The target is a 3'-5' exonuclease from the Vibrio harveyi group.

Target sequence: MKIIWIDIETSGPDAFDQVIELGWVCSESKGSHLYKLPEHSEIHPSNSALTGITKDELDRGGLDTFVLPPVFVGKVWCSYNLQYDIDWINLTLLANEQPPLNDVPGVCLADVYKEYLDNNYPISMQRVLAIIKSERIVAHRAYQDALDHYHLFQHIKNNAPLLLKKHLKLHNPKPV

Starting minibinder sequence: SKSEIFVDLIFGDIDDDEAMLELIRAYLEESKGNKELYSRSKDIIDNNDDIIYILIKISKLIEEFEQ

Predicted complex (target, then binder):
């Protein structure tokens, strides 16, 4: 299966922020990377409180340059709010002088579960996990959340696989 | 439907690019019965290297012609 389940964490909500954690699960590998921020950049307090990631942790363990891991290439990307991840990854790639994303095959689990549960409004990942009787708790860390995306995907594959096919499309980042 | 066959390959356990390419080539041969479908299908296949991208584009093209 040529699918990669992903998640990200960011330094903050603003246009000058970037991806600070990238997590993934696929058939070849699973793991995460942290990424250093520019010397004078800070993590927004709300993002640091949510993730538990600090500037010191990024400085000690973060990679110097954001480059798309090779394992992402040629995959269908899957996450809970995939457009958000694509927009942030693209912005961070551009900030690191890397090629932009284009026509990314992907499945947005938020869209899948909105339809699966016949809901008129967005549903949080934590609420979906509760509805399907999972004991998993959203960690707000990229690798753990990527594992949650894999779990949610497997639930749909077993119970309503046609929804995965219906929601498979090419995604493009918003203009910068 | 016929468009679903290609999407089923993406979600299946088969990870054999040559097998997928053979199915794409067989599809292209069958599409010769519709000149517009064949020409647009051949354009997608000939101008792209990403098999996943090709499968998605062809699936959407088949859906268009089934309307």
């Amino acid at each position: 299966m040529k699918i990669i389940w992903i998640d990200i964490e960011t330094s903050g909500p603003d246009a000058f922020d970037q991806v600070i954690e990238l997590g993934w699960v696929c058939s070849e590998s699973k793991g995460s990377h942290l990424y250093k921020l520019p010397e004078h950049s800070e993590i927004h307090p709300s993002n640091s409180a949510l993730t538990g990631i600090t500037k010191d942790e990024l400085d000690r363990g973060g990679l110097d340059t954001f480059v798309l891991p090779p394992v992402f290439v040629g995959k269908v990307w899957c996450s809970y709010n995939l457009q958000y991840d694509i927009d942030w990854i693209n912005l961070t790639l551009l900030a690191n002088e890397q090629p932009p994303l284009n026509d990314v095959p992907g499945v947005c689990l938020a869209d899948v579960y909105k339809e699966y549960l016949d809901n008129n409004y967005p549903i949080s990942m934590q609420r979906v996990l509760a509805i399907i009787k999972s004991e998993r708790i959203v960690a707000h860390r990229a690798y753990q959340d990527a594992l949650d995306h894999y779990h949610l995907f497997q639930h749909i594959k077993n119970n309503a696989p046609l929804l995965l096919k219906k929601h498979l499309k090419l995604h493009n980042p918003k203009p910068v | 439907s016929k468009s679903e066959i290609f999407v089923d390959l993406i979600f299946g356990d088969i990870d054999d690019d040559e097998a997928m390419l053979e199915l794409i080539r067989a599809y292209l041969e069958e599409s010769k019965g519709n000149k517009e479908l064949y020409s647009r299908s051949k354009d997608i296949i000939d101008n792209n290297d990403d098999i996943i991208y090709i499968l998605i584009k062809i699936s959407k093209l088949i859906e268009e012609f089934e309307q």

Every structure and binding outcome described here came from computed predictions of the complex, and none was measured.

The first variant changed the binder's tyrosine 53 to isoleucine, and the predicted effect was positive. In helix 4, Tyr53 had rested against the target's Asp103 and Leu170. Isoleucine kept both neighbors and also reached Pro105. Nearby, the binder's Ile52 picked up the target's Lys75 and Val76, and the binder's Lys57 formed a salt bridge with Asp103. A compact, branched hydrophobic side chain probably let the helix settle more snugly than a long aromatic ring had. This variant became the parent, the design on which further edits were made.

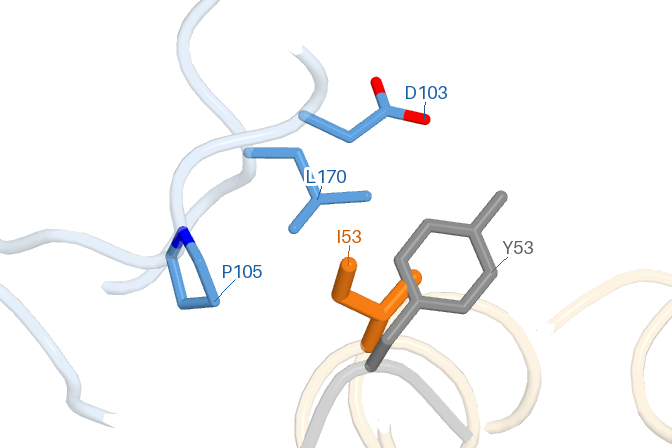
Tyrosine 53 to isoleucine beside the target's Asp103, Pro105 and Leu170, with the old side chain in gray, the new one in orange and target residues in blue. Here and below, any dashes link polar atoms that lie close in one sampled model; the text follows the consensus of the predictions, so the two can differ.

Changing lysine 60 to asparagine, farther along helix 4, left predicted binding about the same. The lysine had only grazed the target's Leu168, and the shorter asparagine found no lasting partner. With so little contact to begin with, the long, charged side chain was apparently dispensable. The parent stayed as it was.

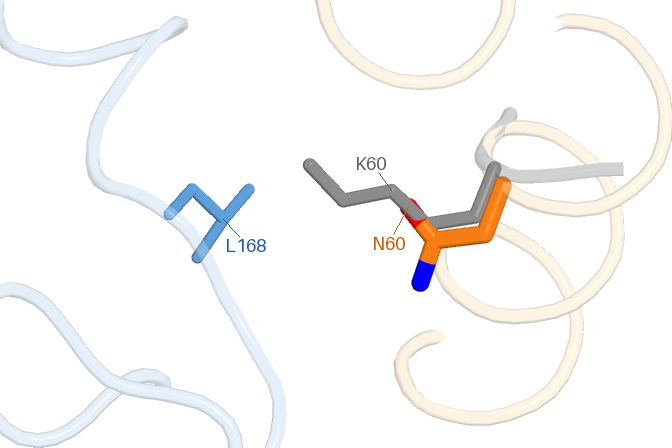
Lysine 60 to asparagine, shown with the target's Leu168.

Next, phenylalanine 11 to lysine gave a far poorer predicted binder. From helix 1, the phenyl ring had nestled among the target's Ile3, Val107, Phe153, Leu164, Lys165 and Leu168, a largely hydrophobic pocket. With lysine, the binder could not be placed reliably on the target. Burying a charge among nonpolar groups is costly, and the nearby Lys165 may have added repulsion. Phe11 was retained.

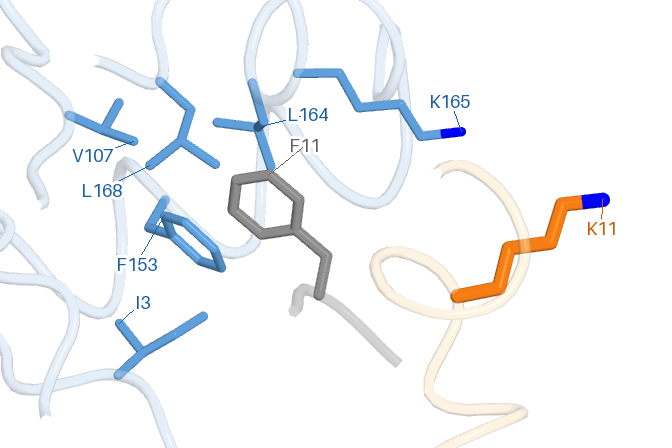
Phenylalanine 11 to lysine, with the variant laid onto the parent's pose among the target's Ile3, Val107, Phe153, Leu164, Lys165 and Leu168.

The following variant combined lysine 60 to asparagine with isoleucine 62 to valine, and it was a better predicted binder. Neither new helix 4 residue held a consistent contact with the target, nor had Ile62, and the binder's Ile52 lost touch with the target's Lys75. The contacts therefore did not explain the gain. Since Asn60 alone had been neutral, the benefit presumably came from the smaller valine or from the pairing. Both edits were carried forward.

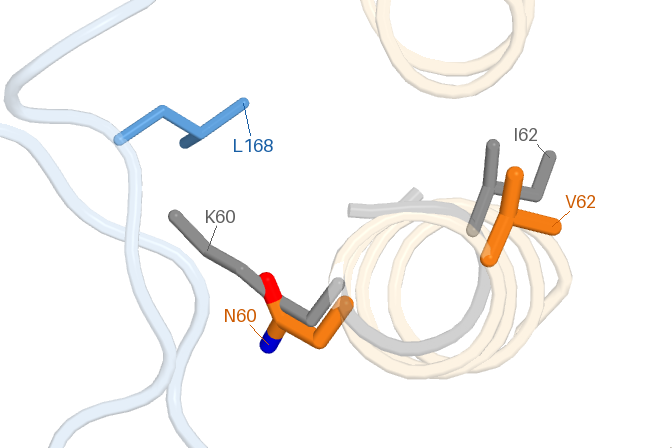
Lysine 60 to asparagine and isoleucine 62 to valine, shown with the target's Leu168.

For isoleucine 53 to serine, the predicted effect was negative. Serine made a hydrogen bond to the backbone of the target's Asp103, but gave up the isoleucine's packing against Asp103, Pro105 and Leu170. A hydrogen bond near the surface has to compete with water, and this one seemingly could not make up for the lost nonpolar contact. The parent kept Ile53.

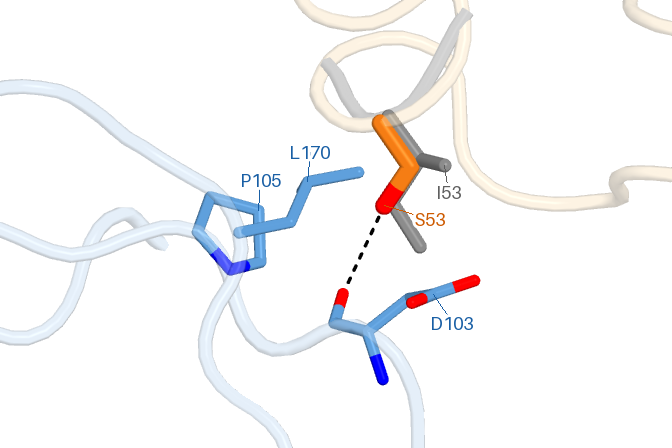
Isoleucine 53 to serine near the target's Asp103, Pro105 and Leu170.

Phenylalanine 11 to proline, together with aspartate 50 to glutamate, had a strongly negative predicted effect. Proline still touched the target's Ile3, Phe153, Leu164 and Leu168 and added Met1, but no longer reached Val107 or Lys165. The binder's Leu9, Ile14 and Asp15 also engaged Met1, while its Val7 came away from Lys165 and Leu168 and its Asp15 lost a salt bridge to the target's Lys2. In a binder loop, Glu50 merely brushed the target's Val73 and Gly74, much as Asp50 had brushed Gly74. Proline was the likelier culprit, being small and disruptive to helices, although the edits were not tested separately. Neither was kept.

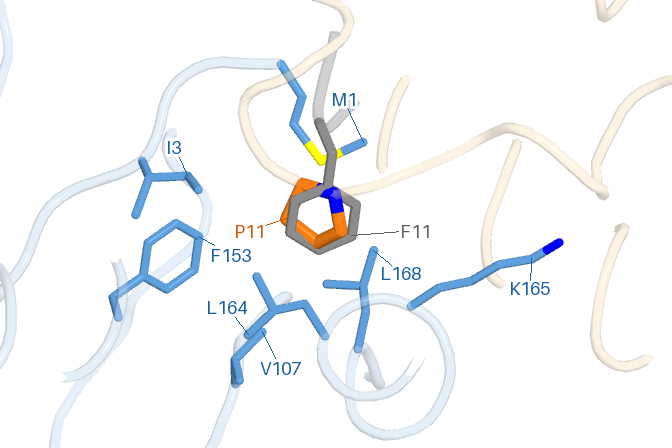
Phenylalanine 11 to proline amid the target's Met1, Ile3, Val107, Phe153, Leu164, Lys165 and Leu168.

A variant with alanine 19 to isoleucine and leucine 23 to aspartate was a poorer predicted binder. Both positions lay in helix 2 and had no persistent contact with the target before or after, so the interface offered no direct explanation. Both replacements favor a helix less than the originals do, and the aspartate might also have disturbed the binder's own packing. The pair was discarded.

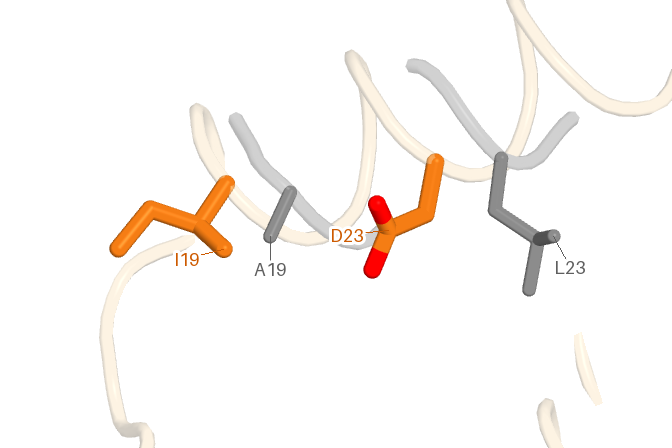
Alanine 19 to isoleucine and leucine 23 to aspartate, with no target residue close enough to be drawn.

When phenylalanine 11 was changed to methionine, predicted binding declined. Methionine stayed in contact with the target's Phe153, Leu164, Lys165 and Leu168, but missed the strand residues Ile3 and Val107. The binder's Val7 also lost Leu168. Hydrophobic character alone was evidently not enough, as a slender, flexible chain seemed unable to fill the space that the broad ring had occupied. Phenylalanine stayed in the parent.

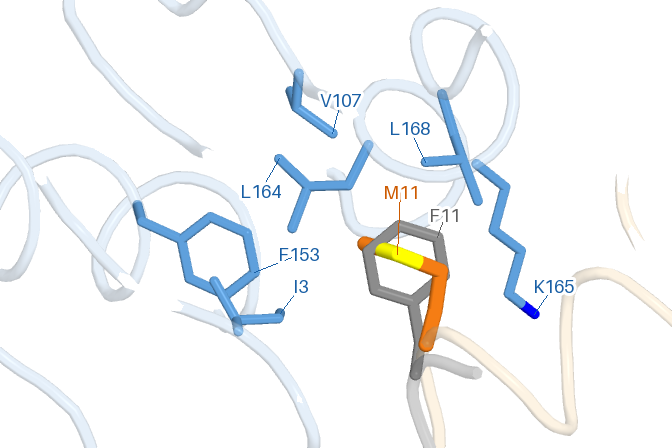
Methionine in place of phenylalanine 11, surrounded by the target's Ile3, Val107, Phe153, Leu164, Lys165 and Leu168.

Phenylalanine 11 to aspartate produced a much poorer predicted binder. The pose shifted, leaving the aspartate outside the pocket and only skimming the target's Lys157 and Pro161. The binder's Ile10 met the target's Lys165 and its Ile56 met Lys169, but its Val7 lost Lys165 and Leu168, and the salt bridge from its Asp15 to the target's Lys2 broke. Despite the surrounding lysines, a negative charge appeared no more welcome in the pocket than a positive one. The edit was dropped.

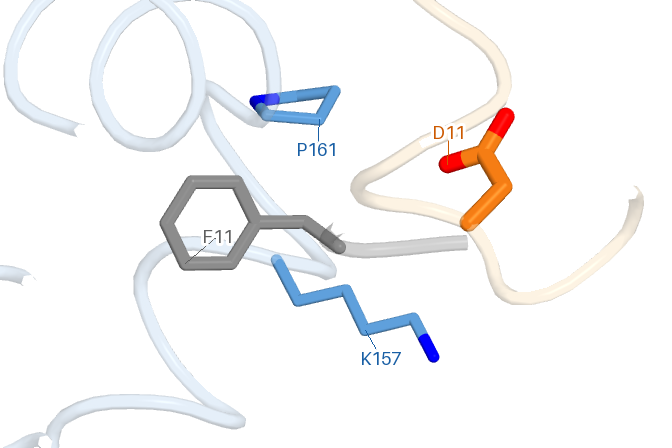
Phenylalanine 11 to aspartate, with the old binder laid onto the new pose near the target's Lys157 and Pro161.

The predicted effect of isoleucine 53 to phenylalanine was sharply negative. Where isoleucine had fitted against the target's Asp103, Pro105 and Leu170, the phenylalanine variant yielded no dependable binding arrangement. Both side chains are hydrophobic, so size and shape were the probable issue, with a rigid ring ill suited to this patch. The parent was unchanged.

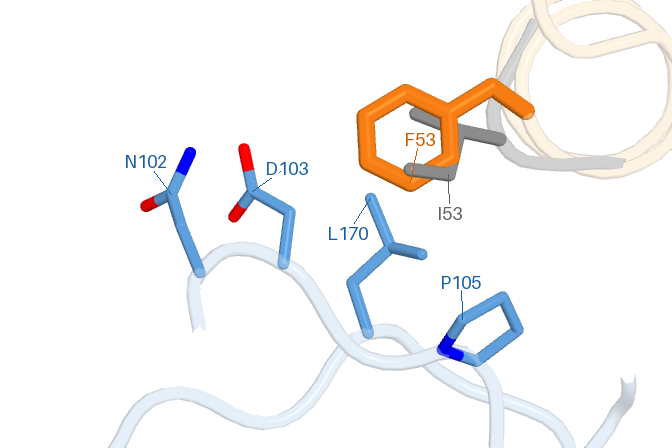
Isoleucine 53 to phenylalanine beside the target's Asn102, Asp103, Pro105 and Leu170.

Changing isoleucine 53 to tyrosine restored the starting residue and gave a far poorer predicted binder than the parent. Tyrosine formed a hydrogen bond with the target's Asp103 and lay against Asp103 and Leu170. However, it missed Pro105, and the salt bridge between the binder's Lys57 and Asp103 disappeared. As with serine, a new hydrogen bond did not seem to compensate for a poorer fit. Ile53 remained.

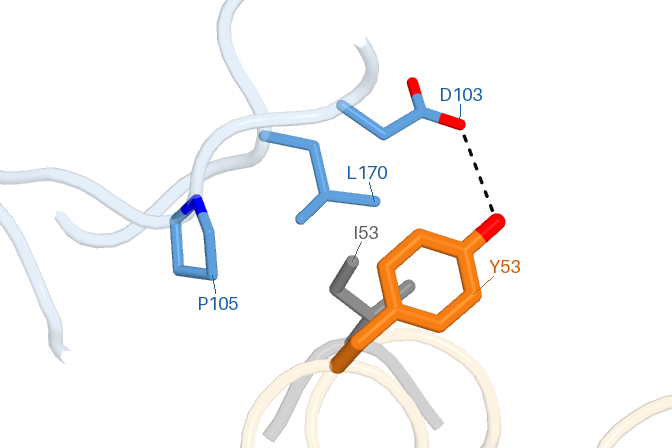
Isoleucine 53 to tyrosine, shown with the target's Asp103, Pro105 and Leu170.

Aspartate 17 to glutamate, in helix 2, made little difference to predicted binding. The aspartate had formed a salt bridge with the target's Lys2, whereas the longer glutamate had no regular partner. That bridge apparently contributed little, perhaps because the binder's Asp15 already paired with the same lysine. The edit was not adopted.

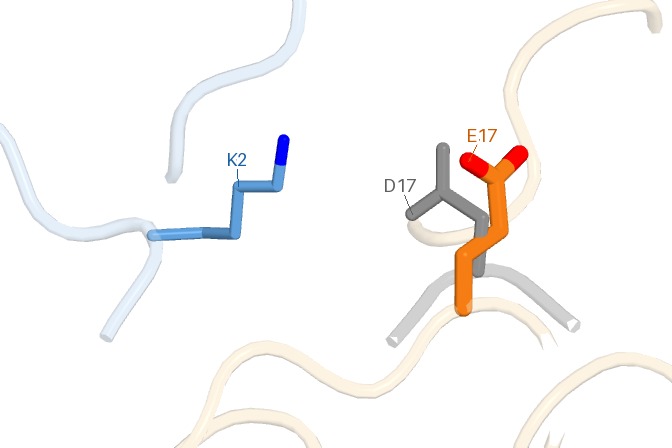
Aspartate 17 to glutamate near the target's Lys2.

With glutamate 63 to asparagine, the predicted effect was positive. Neither side chain, near the end of helix 4, made sustained contact with the target, so the contacts left the result unexplained. Removing a negative charge may have acted indirectly through the binder's own structure. This variant became the parent.

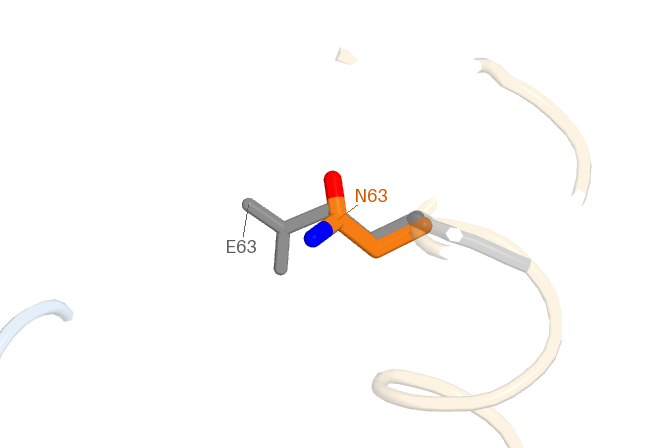
Glutamate 63 to asparagine, with no target residue near enough to be shown.

Isoleucine 56 to threonine made for a poorer predicted binder. In helix 4, Ile56 had lain against the target's Pro105, Leu168 and Leu170, and threonine kept these while adding Lys169. Helix 1 changed its contacts too, with the binder's Ser3 and Phe6 meeting the target's Lys165, Ser3 through a hydrogen bond. Meanwhile the binder's Val7 lost Leu168, and salt bridges broke between its Asp8 and Lys165 and between its Asp13 and the target's Lys157. In this setting, the losses appeared to outweigh the gains. The parent kept Ile56.

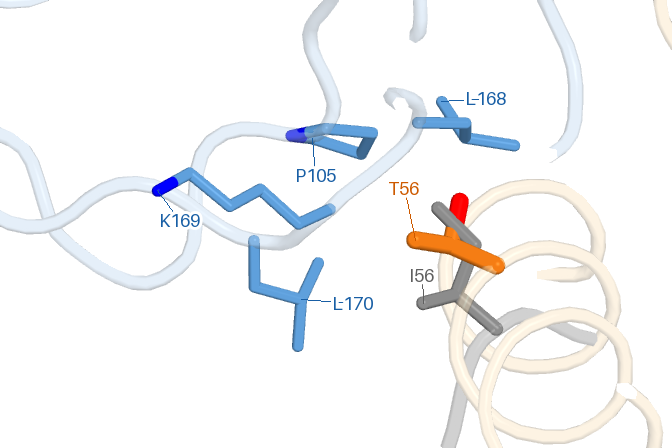
Isoleucine 56 to threonine among the target's Pro105, Leu168, Lys169 and Leu170.

Aspartate 8 to glutamate was then combined with isoleucine 56 to threonine, giving a better predicted binder. In helix 1, Glu8 did not keep the aspartate's salt bridge to the target's Lys165. Thr56 touched the target's Leu168, Lys169 and Leu170 but left Pro105. The binder's Ser3 and Phe6 settled against Lys165, and Phe6 also reached Leu168. The binder's Val7 withdrew from both, and its Asp13 again lost Lys157.

Because threonine alone had been unfavorable in the same parent, Glu8 made the difference in this pairing, though it was never tried by itself. Glutamate suits a helix better than aspartate does and may have supported the arrangement that brought Phe6 onto Leu168. Both edits were carried forward.

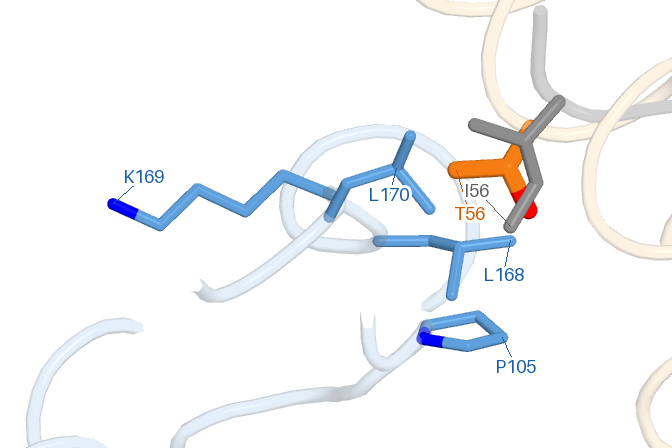
Isoleucine 56 to threonine in the variant with Glu8, shown with the target's Pro105, Leu168, Lys169 and Leu170.

Threonine 56 to valine had a large negative predicted effect. Valine, similar in shape but lacking the hydroxyl, touched the same target residues, Leu168, Lys169 and Leu170. Elsewhere, the binder's Phe6 lost Leu168, and its Leu9 and Ile14 lost their backbone hydrogen bonds to the target's Lys2. The binder's Val7 regained Lys165, and its Ile10 met the target's Met1 and Leu168. The local contacts did not account for the drop, which may instead have reflected this reseating of helix 1 and the following loop. Thr56 was retained.

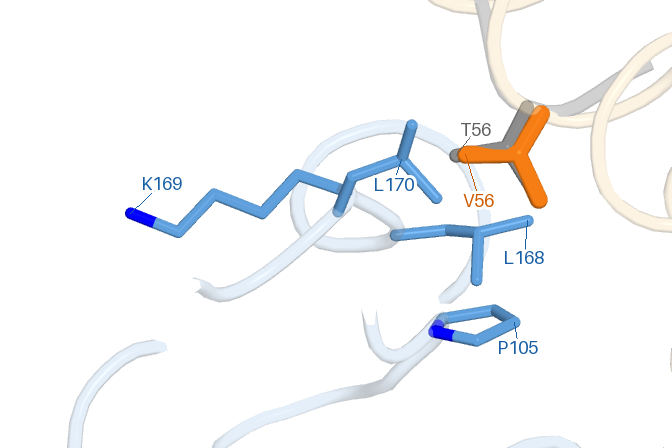
Threonine 56 to valine beside the target's Pro105, Leu168, Lys169 and Leu170.

The best design overall was the variant that paired Glu8 with Thr56, which also carried Ile53, Asn60, Val62 and Asn63. It was a far better predicted binder than the starting design, and its interface was modelled with confidence.

Final minibinder sequence: SKSEIFVELIFGDIDDDEAMLELIRAYLEESKGNKELYSRSKDIIDNNDDIIIILTKISNLVNEFEQ

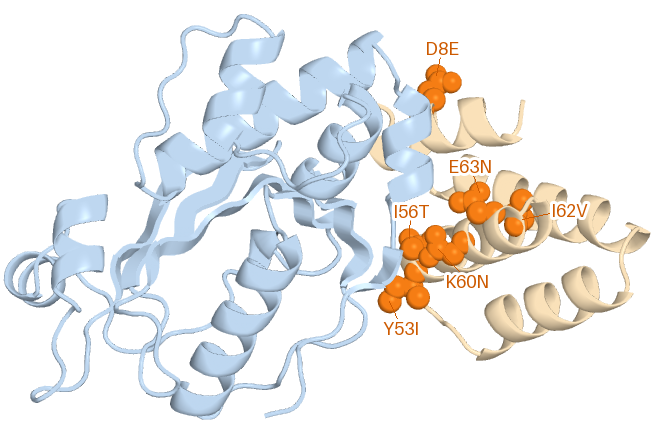
The whole final complex, with the target in pale blue, the binder in pale orange and side chains that differ from the start as orange spheres.

Above all, the predictions favored phenylalanine at binder position 11, filling the target pocket formed by Ile3, Val107, Phe153, Leu164, Lys165 and Leu168. Around this anchor in the final model, the binder's Ser3 and Phe6 covered Lys165, Phe6 also met Leu168, and Val7 lay against the target's Pro161 and Leu162. The target's Lys2 was held by backbone hydrogen bonds from the binder's Leu9 and Ile14, a salt bridge from Asp15 and nonpolar contact from Met20 and Ile52.

On helix 4, the predictions favored a compact, branched hydrophobic residue at position 53, where isoleucine ended up against the target's Leu170. At position 56, beside the target's Leu168, Lys169 and Leu170, they favored threonine, but only together with Glu8. The binder's Ser59 and Asn60 added hydrogen bonds to Lys165 and the Leu168 backbone, while Val62 and Asn63 belonged to favored variants without touching the target.

The predictions argued against charged or less bulky side chains at position 11, aromatic rings or serine at position 53, and valine in place of Thr56. The salt bridges from the binder's Asp8 and Asp17 appeared expendable, and a well-fitted nonpolar contact generally seemed to matter more than an extra polar bond.